Q: The target is a DoxX family protein from an unclassified Rothia, possibly just one domain of it.

Target sequence: MILSQLASRTALASIFLLGGKSQVENAEYIGGAVSSVAKKYNLLVEGTQVAKLSGITMATLGTTLALGLAPRTSAVVLAGMLVPTTVIGHPFWSMEDGAEKTNHTISAIKNLSIIGGLLHLATKK

Starting antibody Fv: VH: QVQLQQSGAELVRPGTSVKVSCKASGYTFTLYQMEWIKQRPGQGLEWIGVINPKTNKTNYNEKFRVKATLTADKSSSTAYMQLSSLTSDDSAVYFCARQQIQYWGQGTLVTVSA VL: DIVMTQAAPSVPVTPGESVSISCRSSKSLWWWWWSFLSFWFLQRPGQSPQVLIYRVSNRNSGVPDRFSGSGSGTAFTLRISRVEAEDVGVYYCMQMKNPPQTFGSGTRLEIK

All structures and binding effects here are computed, not measured.

Numbering each chain sequentially, VH Leu31 touches target Ser35, Leu44, Val45 and Glu46, and VH Gln33 touches target Thr48. Assume isoleucine in place of Leu31 and histidine in place of Gln33. Is binding predicted to drop?

A: No, it's predicted to rise, and this mutant becomes the current lead. Ile31 keeps all but the Glu46 contact, while His33 adds hydrogen bonds to target Glu28 and Glu46. Those bonds may explain the gain, though the edits come together.

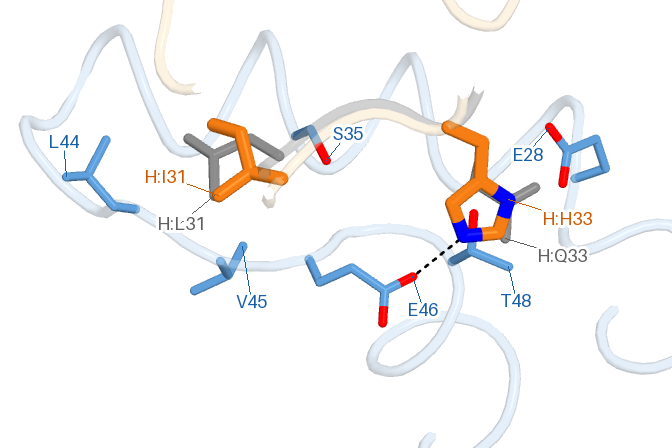
Isoleucine in place of VH Leu31 and histidine in place of VH Gln33 near target Glu28, Ser35 and Glu46, with old side chains gray, new ones orange and target residues blue. Each close-up shows one of several predicted models, with close polar atoms joined by dashes; the discussion ignores those that don't recur across predictions.

Q: VH Glu35 now lies close to target Glu28. What is your verdict on tyrosine in place of Glu35: help, hindrance or neither?

A: A predicted help, so it joins the current lead. Tyr35 rests against Glu28 and hydrogen-bonds to it, probably replacing repulsion between two negative charges with a favorable contact.

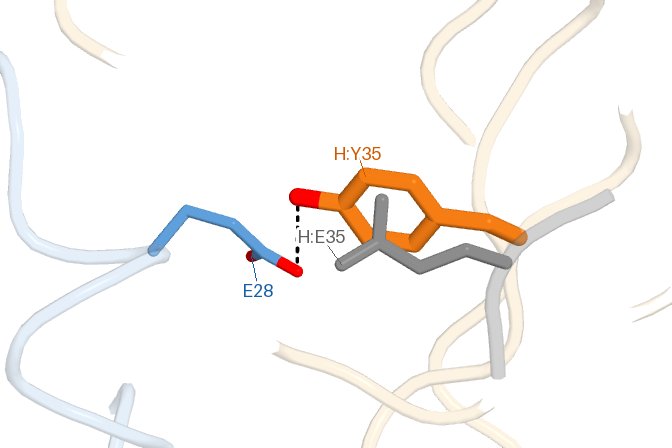
Tyrosine in place of VH Glu35, beside target Glu28.

Q: VL Phe39 lies against target Tyr29, and VL Asn98 grazes target Asn26. Should tyrosine in place of Phe39 and glutamine in place of Asn98 go into affinity maturation?

A: No; they are predicted to undermine binding. Tyr39 still meets Tyr29, and Gln98 finds no lasting partner. Such small contact changes don't explain the loss.

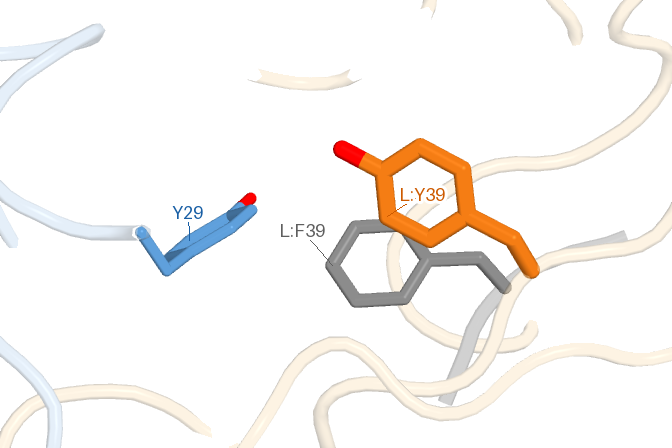
Tyrosine in place of VL Phe39, beside target Tyr29.

Q: VH His33 bonds to target Glu28 and Glu46, and VL Arg55 to target Tyr29. What affinity change is expected with tyrosine in place of His33 and threonine in place of Arg55?

A: A predicted decrease. Tyr33 touches target Glu28 and Thr48 but makes neither hydrogen bond, and Thr55 has no stable contact. Either loss could be responsible.

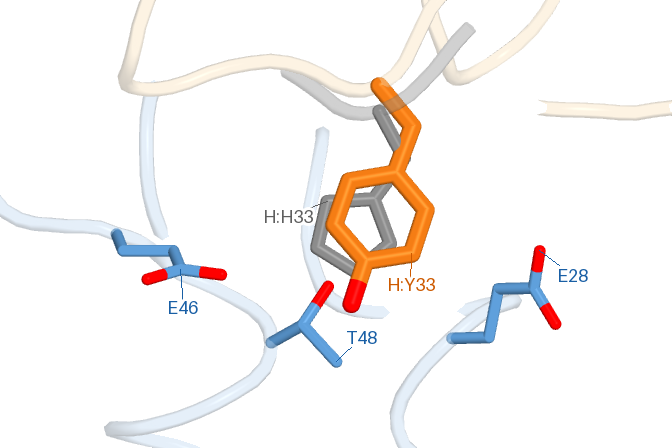
Tyrosine in place of VH His33, near target Glu28, Glu46 and Thr48.

Q: VH Gln99 hydrogen-bonds to target Thr48 and the Glu28 backbone, while VL Trp32 covers target Leu18, Gly19 and Ser22. Assume arginine in place of Gln99 and serine in place of Trp32. Is binding predicted to drop?

A: Yes, sharply, and the antibody can't be placed reliably. Arginine may be too long for that spot, or serine too small to replace the ring.

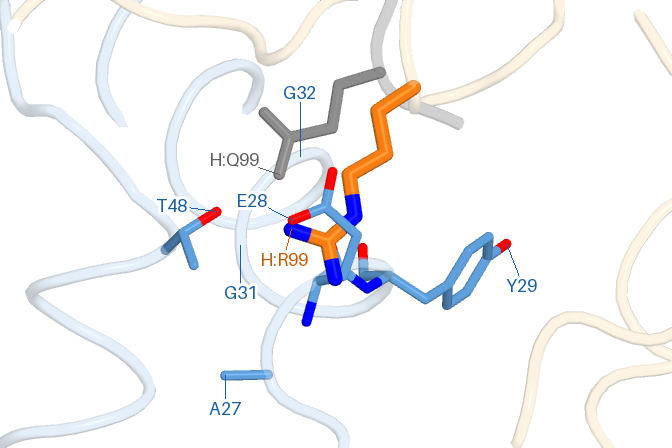
Arginine in place of VH Gln99, overlaid on the earlier design's pose near target Glu28, Gly32 and Thr48.

Q: VH Tyr32 touches target Ser35 and bonds to Ser36. VL Trp31 bonds to target Ser22 and touches Gln23, Asn26 and Ile30. How do you judge threonine in place of Tyr32 with tyrosine in place of Trp31?

A: A major hindrance, by prediction, with no trustworthy binding pose. Both side chains shrink, so either could lose needed packing.

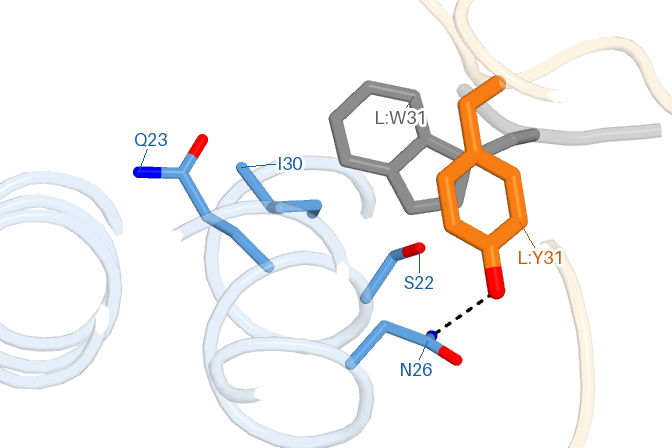
Tyrosine in place of VL Trp31, near target Ser22, Gln23, Asn26 and Ile30.

Q: Take VH His33, with its two glutamate bonds, and VL Trp31, on that same patch. Should tyrosine in place of His33 and arginine in place of Trp31 go forward?

A: No; modelled binding weakens. Arg31 forms a salt bridge with target Glu25 but keeps only Asn26 of its old partners. Tyr33 again lacks both bonds, which casts suspicion on it without isolating it.

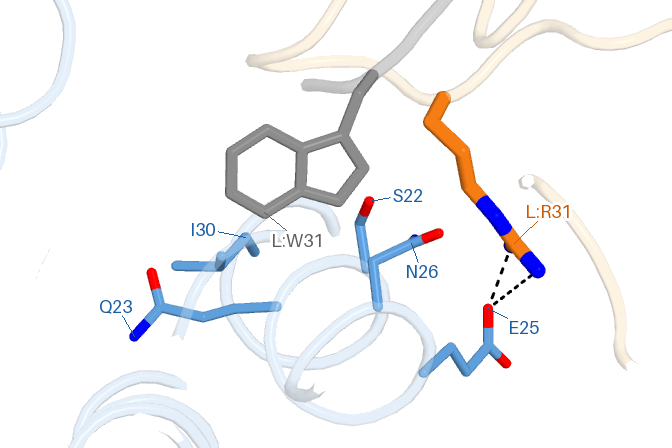
Arginine in place of VL Trp31, near target Ser22, Glu25, Asn26 and Ile30.

Q: What is expected from alanine in place of VH Tyr32 alone, the residue against target Ser35 and Ser36?

A: A large predicted decrease, with no dependable pose. The ring and its hydroxyl probably anchor VH on this helix, which would also fit the result with threonine.

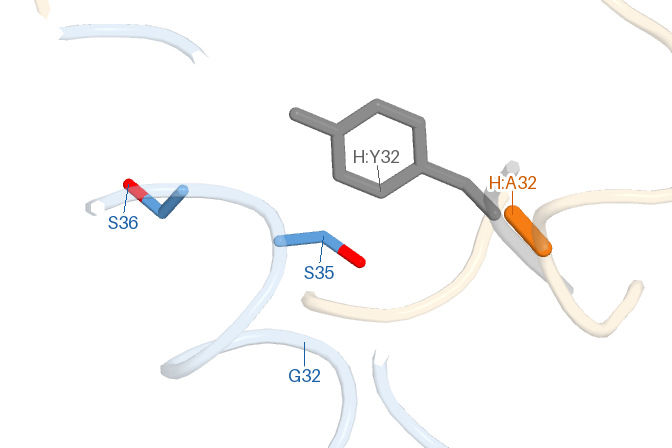
Alanine in place of VH Tyr32, near target Gly32, Ser35 and Ser36.

Q: VH Gln100 bonds to the backbone of target Tyr29 and touches Gly32 and Ala33. VL Asn58 brushes target Met95, Glu100 and His104. Assume asparagine in place of Gln100 and tyrosine in place of Asn58. Does predicted binding drop?

A: No, it stays about level, and the current lead stands. Asn100 trades Tyr29 and Ala33 for a bond to target Ser36, while Tyr58 bonds to target His104 and the Gly89 backbone. Gains and losses may cancel.

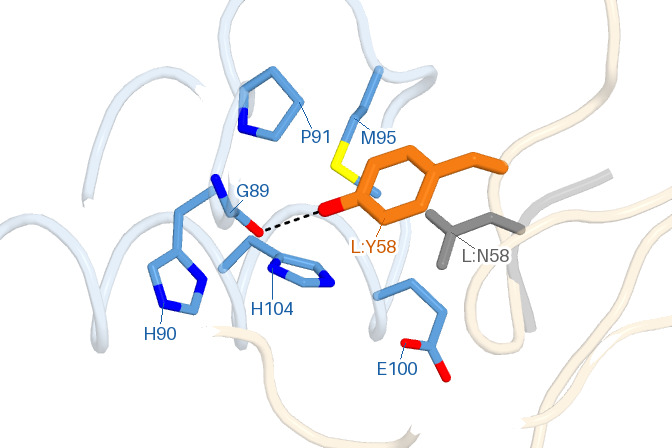
Tyrosine in place of VL Asn58, near target Gly89, Pro91, Met95 and His104.

Q: VL Trp33 contacts target Ile15, Phe16, Gly19, Gln23, Met58, Leu82, Thr85 and His90. Is asparagine in place of Trp33 a help, a hindrance or neither?

A: A large predicted help, giving a new current lead. Asn33 hydrogen-bonds to target His90, Asn111 and the Thr85 backbone. Meanwhile, VL Trp32 takes over the largely hydrophobic pocket that Trp33 leaves, and VL Trp34 reaches target Lys110 and Ile114. A small polar residue apparently lets this tryptophan-crowded loop settle better.

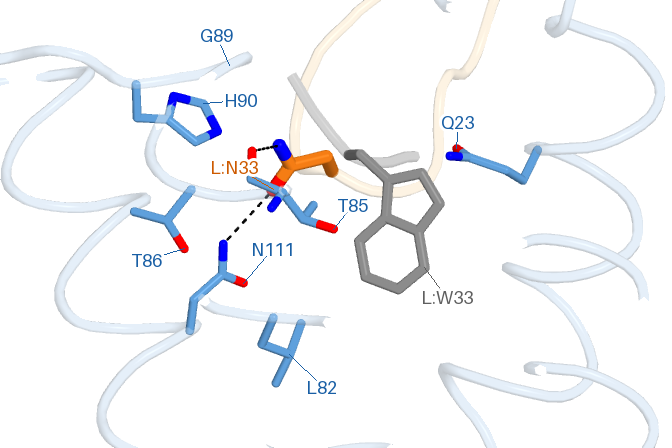
Asparagine in place of VL Trp33, near target Thr85, His90 and Asn111.

Q: VL Trp30 now rests on target Ile15, Leu18 and Ser22, and VL Phe39 on target Tyr29. Should leucine in place of Trp30 and methionine in place of Phe39 go in?

A: They're optional; predicted binding hardly changes, and neither is kept. Both new side chains only skim the target, suggesting that these two rings contribute little.

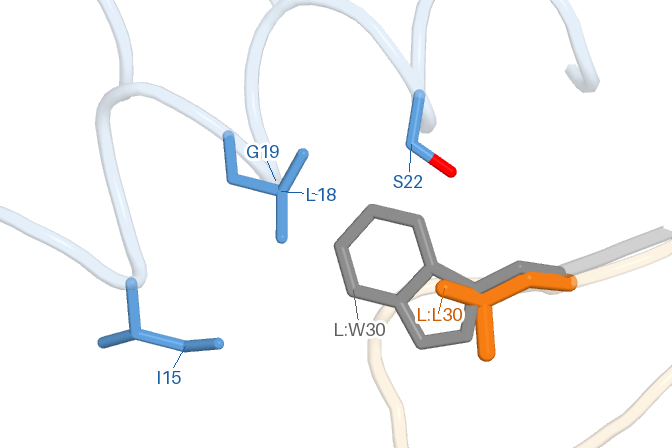
Leucine in place of VL Trp30, near target Ile15, Leu18 and Ser22.

Q: VL Trp32 fills its pocket and bonds to target Ser22 and Gln23, while VL Leu37 touches target Asn26 and Tyr29. What is expected with phenylalanine in place of Trp32 and serine in place of Leu37?

A: A large decrease in predicted affinity. Phe32 reaches only target Ile15, Leu18 and Gly19, without hydrogen bonds, and Ser37 loses steady contact. The underfilled pocket is a likely cause, but both edits may contribute.

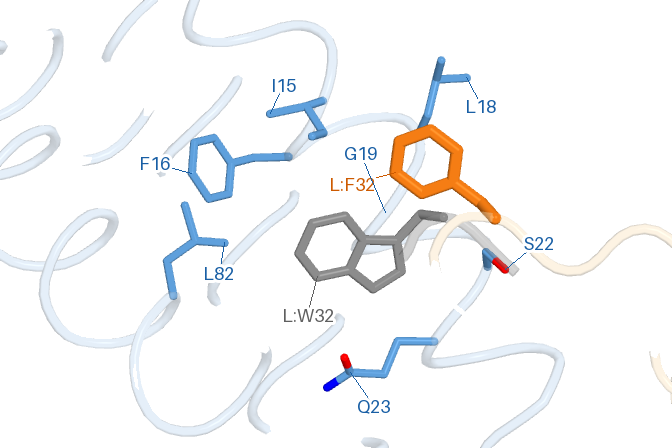
Phenylalanine in place of VL Trp32, near target Ile15, Leu18, Gly19 and Gln23.

Q: Assume methionine in place of VH Gln100, which touches target Tyr29, Gly32 and Ala33 and bonds to the Tyr29 backbone. Is binding predicted to drop?

A: No, it's predicted to hold roughly steady, so the current lead remains. Met100 keeps the packing without the hydrogen bond, which therefore seems dispensable.

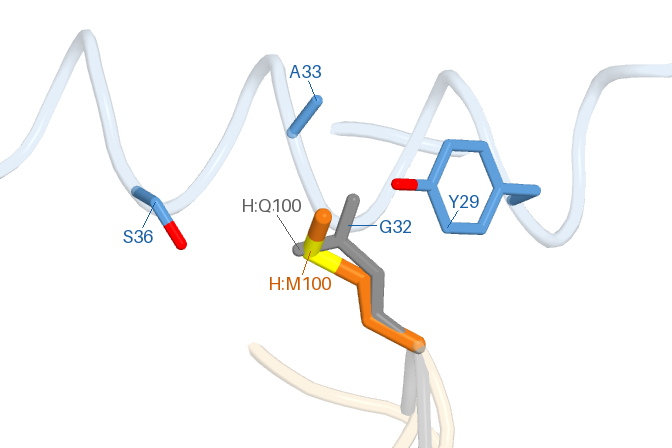
Methionine in place of VH Gln100, near target Tyr29, Gly32 and Ala33.

Q: VL Trp32 occupies the pocket, and VL Asn58 now bonds to target His104. Your verdict on tyrosine in place of Trp32 with aspartate in place of Asn58?

A: A severe predicted hindrance. Asp58 retains its bond. Tyr32 still bonds to target Gln23 but loses Phe16, Ser22 and Leu82, and VL Trp34 sheds contacts too. A single ring may be too small, though the added charge could also matter.

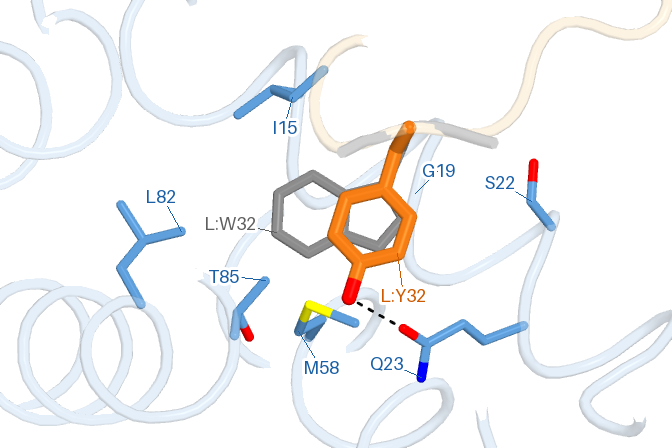
Tyrosine in place of VL Trp32, near target Ile15, Gln23, Met58, Leu82 and Thr85.

Q: Should aspartate in place of VL Trp32, against target Ile15, Phe16, Met58 and Leu82, go forward by itself?

A: No; it is predicted to weaken binding greatly. Asp32 abandons the pocket and merely grazes target His90. A short, charged side chain probably can't replace the broad indole ring on this nonpolar surface.

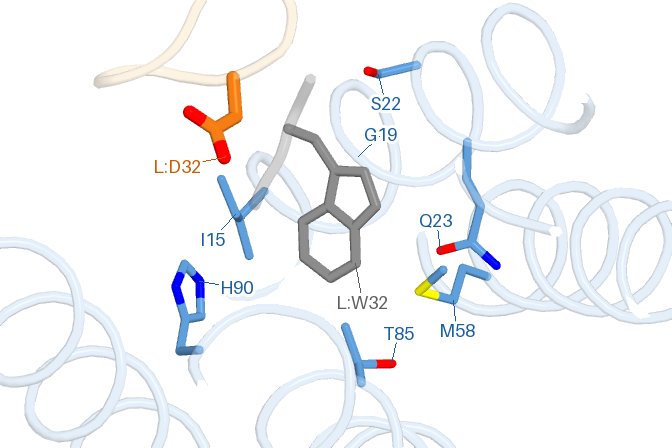
Aspartate in place of VL Trp32, near target Ile15, Met58, Thr85 and His90.

Q: Which design is best overall?

A: The one with VH Ile31, His33 and Tyr35 plus VL Asn33. It is predicted to bind far better than the starting Fv, with a confidently modelled interface.

Final sequence: VH: QVQLQQSGAELVRPGTSVKVSCKASGYTFTIYHMYWIKQRPGQGLEWIGVINPKTNKTNYNEKFRVKATLTADKSSSTAYMQLSSLTSDDSAVYFCARQQIQYWGQGTLVTVSA VL: DIVMTQAAPSVPVTPGESVSISCRSSKSLWWWNWSFLSFWFLQRPGQSPQVLIYRVSNRNSGVPDRFSGSGSGTAFTLRISRVEAEDVGVYYCMQMKNPPQTFGSGTRLEIK

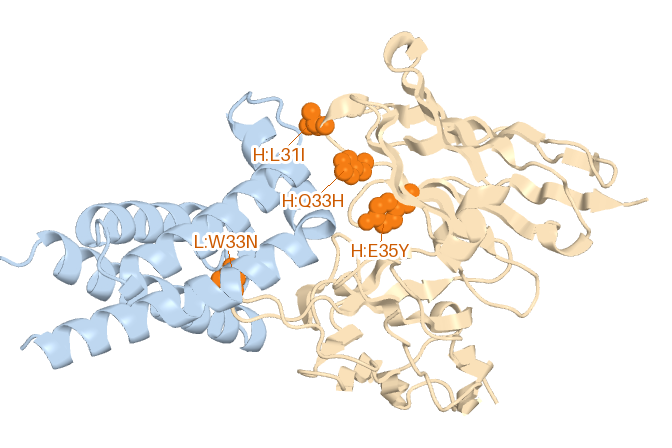
The final complex, with the target pale blue, the binder pale orange and side chains that differ from the start as orange spheres.

Q: What does this target want from a binder?

A: The predictions favor tryptophan at VL 32, filling the pocket lined by target Ile15, Phe16, Met58 and Leu82, beside a small polar asparagine at VL 33 that bonds to target His90 and Asn111. In VH, they favor Tyr32 against target Ser35 and Ser36, and hydrogen-bond donors facing target Glu28, namely His33 and Tyr35. VL Trp31 and VH Gln99 look worth keeping, though neither is changed alone. VH 100 and VL 30 appear more tolerant.

They disfavor a negative charge next to target Glu28, a bulky tryptophan at VL 33, and smaller side chains at position 32 of either chain.